User: The target is a two-component response regulator protein from Pirellulaceae, and the binder is an antibody Fv.
Target sequence: MQSLHVLVIEDDVDFANTLEMTLRASHHHVTVTHNWLSVMAKLRTDDFDLIVADVETPTGNGLTALEFLNQDDAVAKIEKVFVTGRDDAETMRRCREMNAAYLHKTPRVFAELDEFVRSICNTPARVHA
Starting Fv, heavy chain (HC) then light chain (LC), each numbered sequentially from its first residue: VH: QVQLQESGPGLVAPSQSLSITCTVSGFSLTSSIVNWVRQPPGKGLEWLGMIDDDGDTAYNSALKSRLSISKDNSKSQVFLKMNSLHTDDTARYYCARQPKQSLDYWGQGTTVTVSS VL: DIVLTQSPASLSASVGETVTITCRASGNIDDDLAWYQQKQGKSPQLLVYYASRLEDGVPSRFSGSGSGTQYSLKINSLQPDDFGSYYCQHNFLVSTFGGGTKLEIK

This is the structural model for those sequences.
Amino acid sequence: MQSLHVLVIEDDVDFANTLEMTLRASHHHVTVTHNWLSVMAKLRTDDFDLIVADVETPTGNGLTALEFLNQDDAVAKIEKVFVTGRDDAETMRRCREMNAAYLHKTPRVFAELDEFVRSICNTPARVHA
Amino acid sequence: QVQLQESGPGLVAPSQSLSITCTVSGFSLTSSIVNWVRQPPGKGLEWLGMIDDDGDTAYNSALKSRLSISKDNSKSQVFLKMNSLHTDDTARYYCARQPKQSLDYWGQGTTVTVSS
Amino acid sequence: DIVLTQSPASLSASVGETVTITCRASGNIDDDLAWYQQKQGKSPQLLVYYASRLEDGVPSRFSGSGSGTQYSLKINSLQPDDFGSYYCQHNFLVSTFGGGTKLEIK
Repeated sequence: MQSLHVLVIEDDVDFANTLEMTLRASHHHVTVTHNWLSVMAKLRTDDFDLIVADVETPTGNGLTALEFLNQDDAVAKIEKVFVTGRDDAETMRRCREMNAAYLHKTPRVFAELDEFVRSICNTPARVHA
Repeated sequence: QVQLQESGPGLVAPSQSLSITCTVSGFSLTSSIVNWVRQPPGKGLEWLGMIDDDGDTAYNSALKSRLSISKDNSKSQVFLKMNSLHTDDTARYYCARQPKQSLDYWGQGTTVTVSS
Repeated sequence: DIVLTQSPASLSASVGETVTITCRASGNIDDDLAWYQQKQGKSPQLLVYYASRLEDGVPSRFSGSGSGTQYSLKINSLQPDDFGSYYCQHNFLVSTFGGGTKLEIK
């Protein structure tokens, strides 16, 4: 089964650990970061297939940060999913505008994330850069 | 309980370097961001820079050539170094914790006077 | 880089009055704004983050509001303990502070 390289940006350490464990249980490679300076550093050194991002994050909210980073075409090509406690229409609109998936933080979010990642693995797209 | 405490030289001559240590307790530097902020006498707050949980840094662009921030996670210490001091660098220097966007806990600050 | 402009630079008011301090950003900052209070000789203290969220332990007579480029801190029914300086702050990768507003007792 296809393994993805996943970059997680989540400052809640316990939630980030659960995201990591969920993805690793499906045999993906996971890099966890807790702020956007760390994300930028990892993007310079490594290649990723998916970014899993929270919105309320240090050094910049995730919507603004990814809108900024997507100005680089190499980053814009990476699949994105927001996992957030925000549920307002503006948040959902901004996710759609950057062609990013949106998952609300509920008890079911880990199963929903696994389903989303599986859908990426089944899409005919490049596996490695 | 979260605490930060700055320790610095007090008086420094112009052209020399400033070194300040921030000692933290009640939280881990491996899961937190620490900022440095200064305040000249009678003036406002000026952000100097930060160091994140992974050791990555960001600096005030006007001061970047003179600043260096580092840390020792095992000693719970963050270090600020500023080179080529001017009398305008006279200020109270603070370290502060950043859990999200904002600075929720601040040290008492340490005053540094740059004078010949 | 974002520039934050606070107004007024100073303000005199009496105990019991309601005051509003403003912070204008040079570009959209998406509610990434905090407010701090600094009493004479003390360290700054966080009052408000994400533009409108009150830090735990801060009295409810403080409130933050605004969006886009225009933000305000409102202090209802001023108490003697509220006099001092107030700063707004924005953080996106790097950080910046407003110039401050000094609130003095009349």
Every gain, loss or tie discussed here is a computed estimate, as are the structures; none is a measurement.
First, would the HC Gln101→Asn / LC Asn91→Ile variant bind the target weaker than the starting design, or stronger?

Model: Stronger, by prediction, so this pair enters the working design. In CDR-H3, Gln101's side chain hydrogen-bonds to the backbone of target Thr57 and Gly60; Asn101 bonds instead to the backbone of Pro58. In CDR-L3, Asn91 only grazes Thr59 and Gly60, and Ile91 adds a light touch on Pro58. HC Lys100 loses its salt bridge with target Asp11, so the gain comes despite a lost charge contact. Nonpolar Ile may suit this loop better than Asn, but the two effects can't be separated.

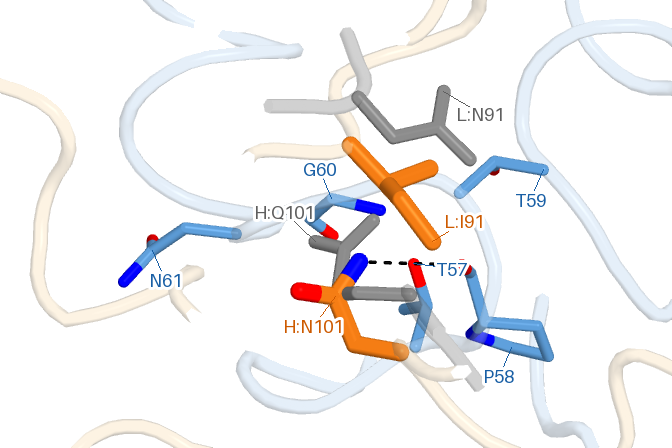
HC Gln101→Asn and LC Asn91→Ile beside target Thr57, Pro58, Thr59, Gly60 and Asn61, with old side chains gray, new ones orange and target residues blue. These views use one predicted model apiece and draw its polar contacts as dashes; the text counts only contacts that most of the models share.

User: Can you please tell me, is the HC Asp52→Ser / LC Asp30→Glu variant better, worse, or the same as the working design?

Model: Much worse, the predictions say, so neither substitution is kept. Asp52, in CDR-H2, hydrogen-bonds to target Asn35 and Ser38 at the start of a helix. Ser52 is left with only slight contact with both, probably because its side chain is shorter and carries no charge. In CDR-L1, Glu30 keeps Asp30's salt bridge with target Arg94 but loses the hydrogen bond to Thr64 and comes near Glu90, a like charge. This design alone can't say which substitution does the damage.

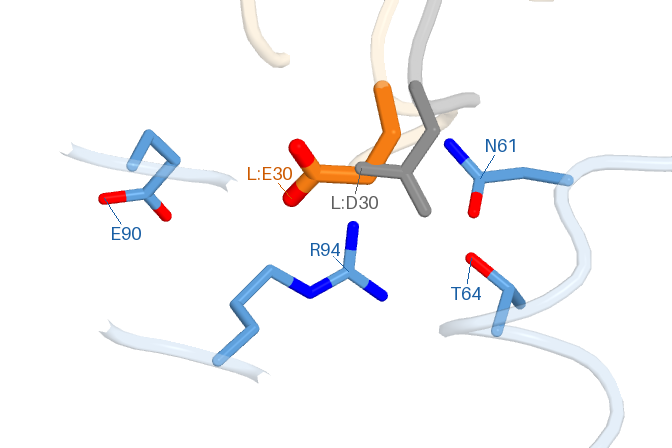
LC Asp30→Glu beside target Asn61, Thr64, Glu90 and Arg94.

User: Could you say whether HC Asn101→Gln / LC Leu93→Pro is a favourable change for binding the target?

Model: No, it is predicted to be strongly unfavourable, and the working design stands. Before the change, Asn101 bonds to the backbone of Pro58, while LC Leu93, in CDR-L3, packs against target Trp36, Leu37 and Met40 and shares a backbone-to-backbone hydrogen bond with Thr59. Afterwards the model can't place the binder reliably, so there are no new contacts to interpret. Gln101 is simply the starting residue restored. Proline has no backbone NH, which may make Leu93's backbone role hard to fill, but the pair leaves that unproven.

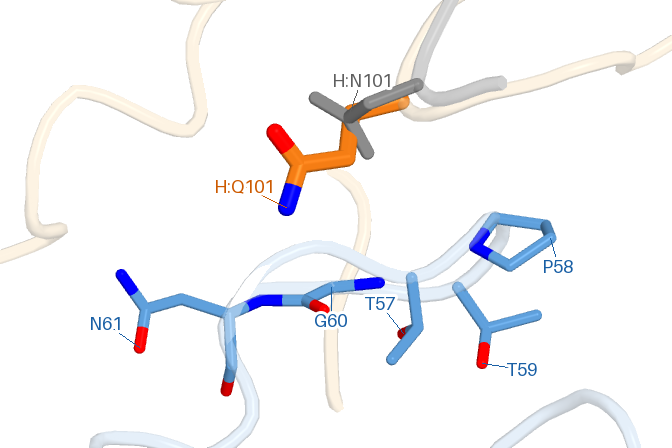
HC Asn101→Gln beside target Thr57, Pro58, Thr59, Gly60 and Asn61.

User: Would the HC Asp52→Glu / LC Phe92→Tyr variant bind the target weaker than the working design, or stronger?

Model: Far weaker, most likely, according to the predictions; both substitutions are dropped. Asp52 makes the hydrogen bonds to target Asn35 and Ser38 described earlier. LC Phe92, in CDR-L3, rests on Gly60, Thr64 and Ala65, a small and mostly nonpolar patch. The modelled position of the new complex is again too uncertain to read contacts from. Glu keeps the negative charge but is longer, and Tyr adds a polar hydroxyl to the ring; either could be the problem, and the pair doesn't show which.

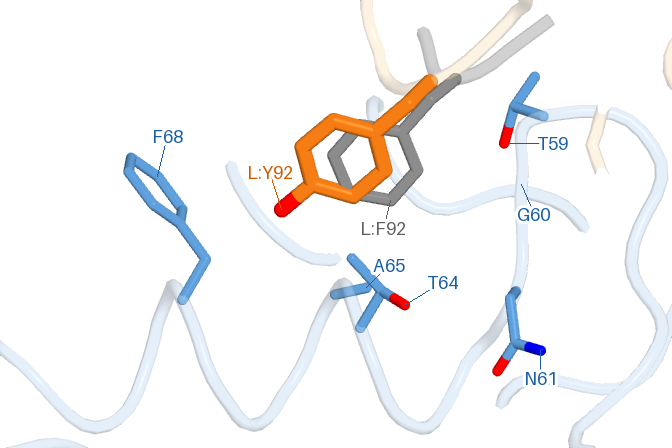
LC Phe92→Tyr beside target Thr59, Gly60, Asn61, Thr64, Ala65 and Phe68.

User: Is the HC Asp56→Asn variant better, worse, or the same as the working design for binding the target?

Model: Better, by prediction, and Asn56 joins the working design. This CDR-H2 residue packs against target Leu37 both before and after, so the contact itself hardly changes. What changes is the charge: Asn is close to Asp in size but neutral, and a neutral side chain may sit more comfortably against a nonpolar leucine. The salt bridge between HC Lys100 and target Asp11 also reappears in the model.

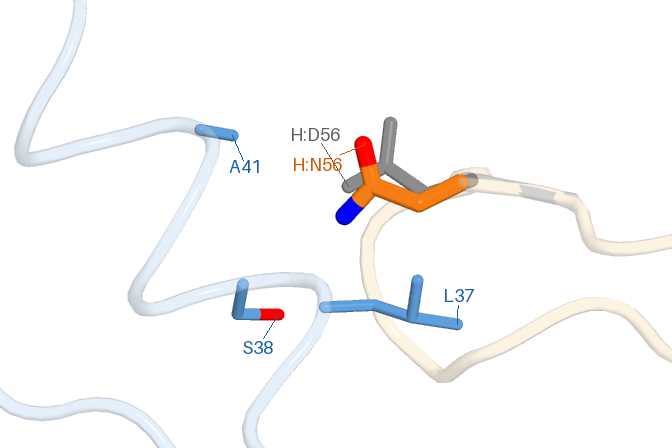
HC Asp56→Asn beside target Leu37, Ser38 and Ala41.

User: Is HC Asp53→Asn / LC Asp32→Asn a favourable change for binding the target?

Model: No, it is predicted to be very unfavourable, so both aspartates stay. HC Asp53, in CDR-H2, hydrogen-bonds to target Asn35; Asn53 barely reaches it. LC Asp32, in CDR-L1, packs on Gly60 and Asn61 and bonds to the backbone of Asn61. Asn32 keeps that bond but no longer packs on Asn61. LC Tyr50 even gains a hydrogen bond to the backbone of Gly60. Losing two negative charges may matter, though the modelled contacts don't fully account for so large a drop, or divide it between the two sites.

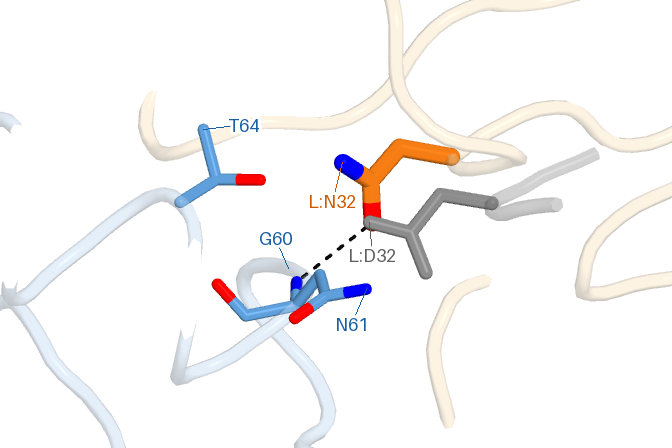
LC Asp32→Asn beside target Gly60, Asn61 and Thr64.

User: Would the HC Gln98→Leu variant bind the target weaker than the working design, or stronger?

Model: Stronger, most likely, on the computed ranking, and Leu98 is carried forward. In CDR-H3, Gln98's side chain hydrogen-bonds to the backbone of target Pro58. Leu98 gives up that bond and packs on Pro58 instead, a nonpolar side chain against a nonpolar residue, which is the likeliest source of the gain. HC Asp52 and Ala58 now also pack on Leu37. The Lys100 salt bridge with Asp11 disappears again, without spoiling the result.

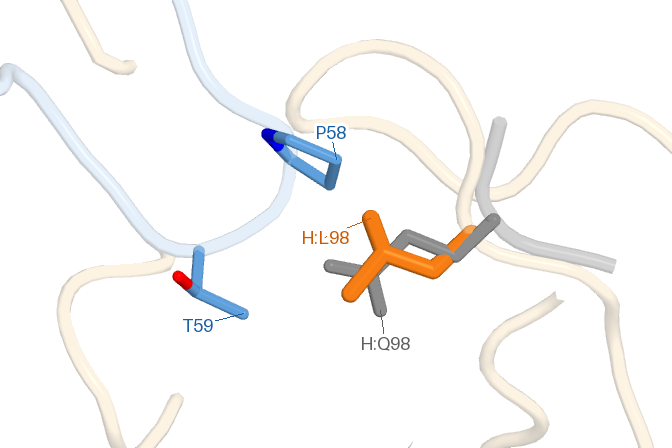
HC Gln98→Leu beside target Pro58 and Thr59.

User: And is the HC Leu98→Phe variant better, worse, or the same as the working design?

Model: Much worse, in the predictions, so Leu98 remains. Phe98 actually touches more of the target, packing on Thr59 as well as Pro58, and Lys100 regains its salt bridge with Asp11. The losses lie around it: HC Ile33 no longer packs on Pro58, Asn101 loses its bond to the Pro58 backbone, and Asp54 loses its bond to Ser38. The bulkier ring probably displaces its neighbours.

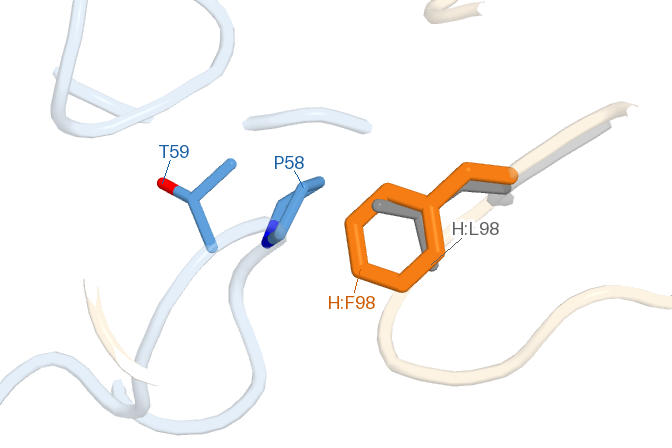
HC Leu98→Phe beside target Pro58 and Thr59.

User: Could you say whether HC Leu98→Ile is a favourable change for binding the target?

Model: No, unfavourable by prediction, though the drop is smaller than with Phe; Leu98 stays. Ile98 still packs on target Pro58, and no other contact is seen to change, so the contacts don't explain the result. Ile is as greasy as Leu and about the same size but branches closer to the backbone, so side-chain shape may be what counts.

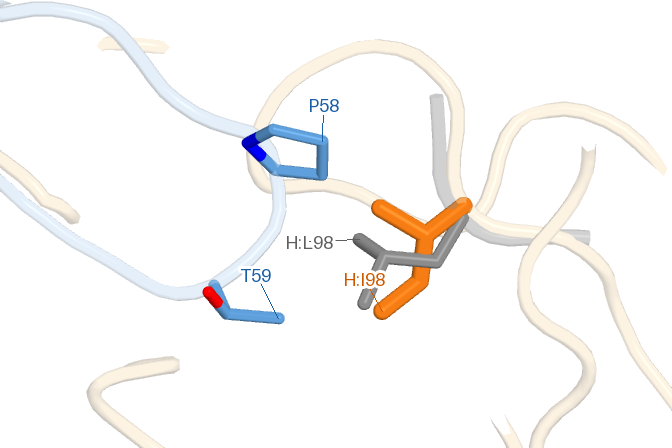
HC Leu98→Ile beside target Pro58 and Thr59.

User: Would the LC Leu93→Tyr variant bind the target weaker than the working design, or stronger?

Model: Much weaker, most likely, as modelled, and Leu93 is retained. Leu93 packs on target Trp36 and Met40 and shares a backbone-to-backbone hydrogen bond with Thr59. Tyr93 keeps only the Met40 contact, and neighbouring LC Ile91 stops packing on Thr59. Tyr's larger, partly polar side chain probably fits poorly where Leu sits. This is a single substitution, so the loss belongs to it.

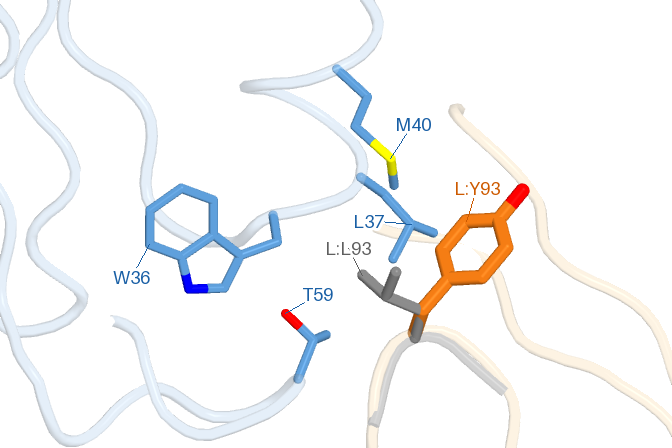
LC Leu93→Tyr beside target Trp36, Leu37, Met40 and Thr59.

User: Is the HC Asn101→Ser variant better, worse, or the same as the working design for binding the target?

Model: Worse, by prediction, so Asn101 stays. Its side chain hydrogen-bonds to the backbone of target Pro58 and packs on that residue. Ser101 does neither; a bond between the two backbones takes over. Ser's shorter side chain probably can't replace what Asn provides. Lys100 recovers its salt bridge with Asp11 here, yet the design still falls behind.

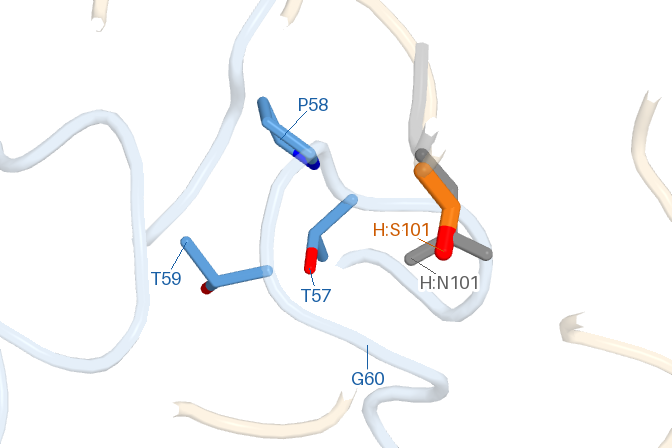
HC Asn101→Ser beside target Thr57, Pro58, Thr59 and Gly60.

User: Is LC Asp32→Asn / LC Leu93→Asn a favourable change for binding the target?

Model: No, the prediction is strongly unfavourable, and neither is adopted. Asn32 keeps all of Asp32's listed contacts with target Gly60 and Asn61. Asn93 keeps the backbone bond to Thr59 and the packing on Met40, but loses Trp36, and LC Ile91 again stops packing on Thr59. A polar Asn is probably a poor match for the nonpolar surface Leu93 covers, though Asn32's lost charge may contribute too.

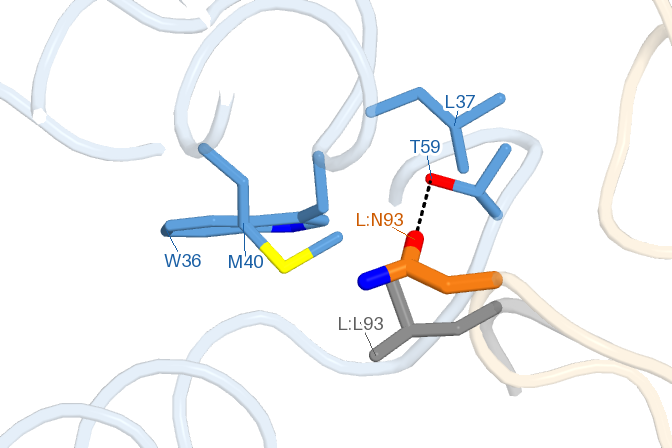
LC Leu93→Asn beside target Trp36, Leu37, Met40 and Thr59.

User: Would the HC Leu98→Pro variant bind the target weaker than the working design, or stronger?

Model: Far weaker, most likely, the predictions indicate; Leu98 holds its place. Pro98 still packs on target Pro58, but Asn101 loses its bond to the Pro58 backbone, HC Asp52 no longer packs on Leu37, and LC Phe92 no longer packs on Gly60. Proline's rigid ring may reshape the CDR-H3 loop and disturb these neighbours.

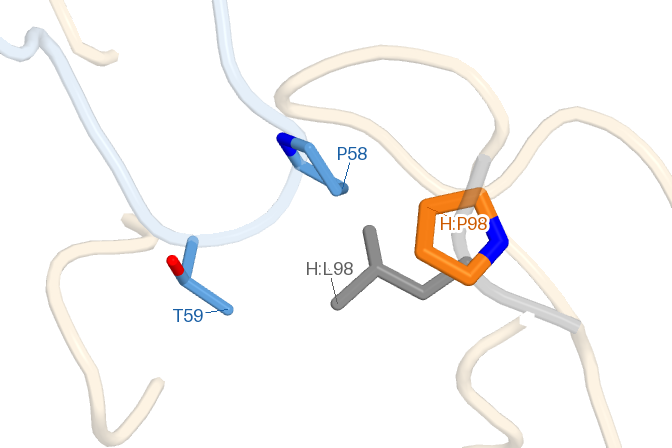
HC Leu98→Pro beside target Pro58 and Thr59.

User: Is the HC Leu98→Pro / LC Arg53→Lys variant better, worse, or the same as the working design?

Model: Much worse, by prediction, and the working design is unchanged. Pro98 again costs Asn101 its bond to Pro58 and Asp52 its packing on Leu37. In CDR-L2, Lys53 keeps Arg53's salt bridge with target Glu56 and packs on it, while remaining near Arg86, a like charge. Since Pro98 alone already ranks far worse, the outcome says little about Lys53, whose positive charge at least preserves the main contact.

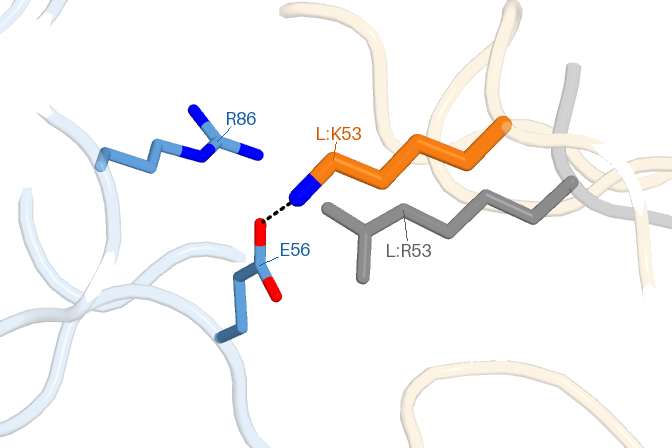
LC Arg53→Lys beside target Glu56 and Arg86.

User: Could you say whether LC Asp30→Glu, on its own this time, is a favourable change for binding the target?

Model: Neutral, by prediction: about equal, so Asp30 is kept. Glu30 still packs on target Asn61 and holds the salt bridge with Arg94, but loses the hydrogen bond to Thr64. The retained charge probably makes up for most of that. It also makes Ser52 the likelier culprit in the earlier pair with Glu30, though that pair was tested on an earlier working design.

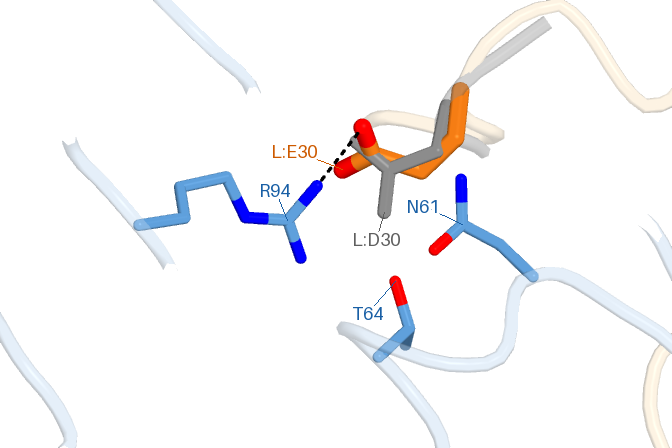
LC Asp30→Glu beside target Asn61, Thr64 and Arg94.

User: Which design comes out best overall, then?

Model: The one carrying HC Gln98→Leu, Gln101→Asn and Asp56→Asn with LC Asn91→Ile. It is predicted to bind far better than the start.
Final Fv, HC then LC: VH: QVQLQESGPGLVAPSQSLSITCTVSGFSLTSSIVNWVRQPPGKGLEWLGMIDDDGNTAYNSALKSRLSISKDNSKSQVFLKMNSLHTDDTARYYCARLPKNSLDYWGQGTTVTVSS VL: DIVLTQSPASLSASVGETVTITCRASGNIDDDLAWYQQKQGKSPQLLVYYASRLEDGVPSRFSGSGSGTQYSLKINSLQPDDFGSYYCQHIFLVSTFGGGTKLEIK

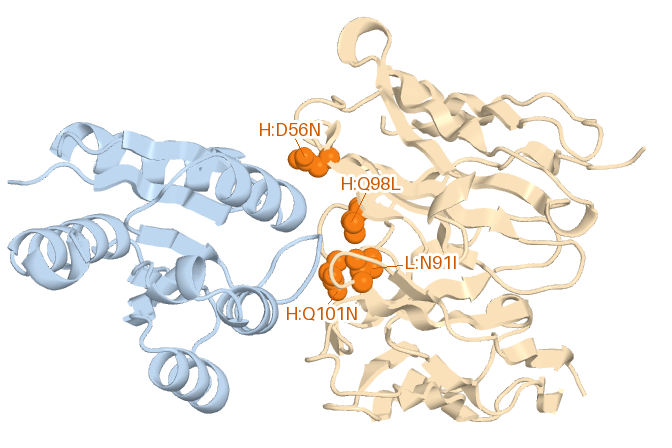
The whole final complex, with the target pale blue, the binder pale orange and the side chains that differ from the start as orange spheres.

User: What does this target want from a binder?

Model: The predictions favor a nonpolar centre ringed by well-placed polar and charged contacts. At HC98, against Pro58, they favor Leu: Gln, Ile, Phe and Pro all rank lower, so greasiness alone isn't enough. At LC93, near Trp36 and Met40, keep Leu; Tyr alone is very damaging, and Pro and Asn fail in pairs. LC Phe92 covers Gly60, Thr64 and Ala65, and its one replacement, Tyr, fails alongside another change.

Around that centre, HC101 favors Asn, which reaches the Pro58 backbone; Ser is worse, while the evidence on Gln comes only from pairs. HC Asp52 serves Asn35 and Ser38, and both the shorter Ser and the longer Glu appear in failed pairs. HC56 favors neutral Asn over Asp beside Leu37. Keep HC Asp53 and LC Asp32 too, with less certainty, since their Asn versions were never tested alone. LC30 needs a negative charge for Arg94, and Asp or Glu serves about equally. LC53 suits a positive charge facing Glu56, though Lys remains unresolved.

Avoid bulk or proline at HC98, and polar groups where LC Leu93 sits. Don't chase the Lys100–Asp11 salt bridge for its own sake: it comes and goes in better and worse designs alike.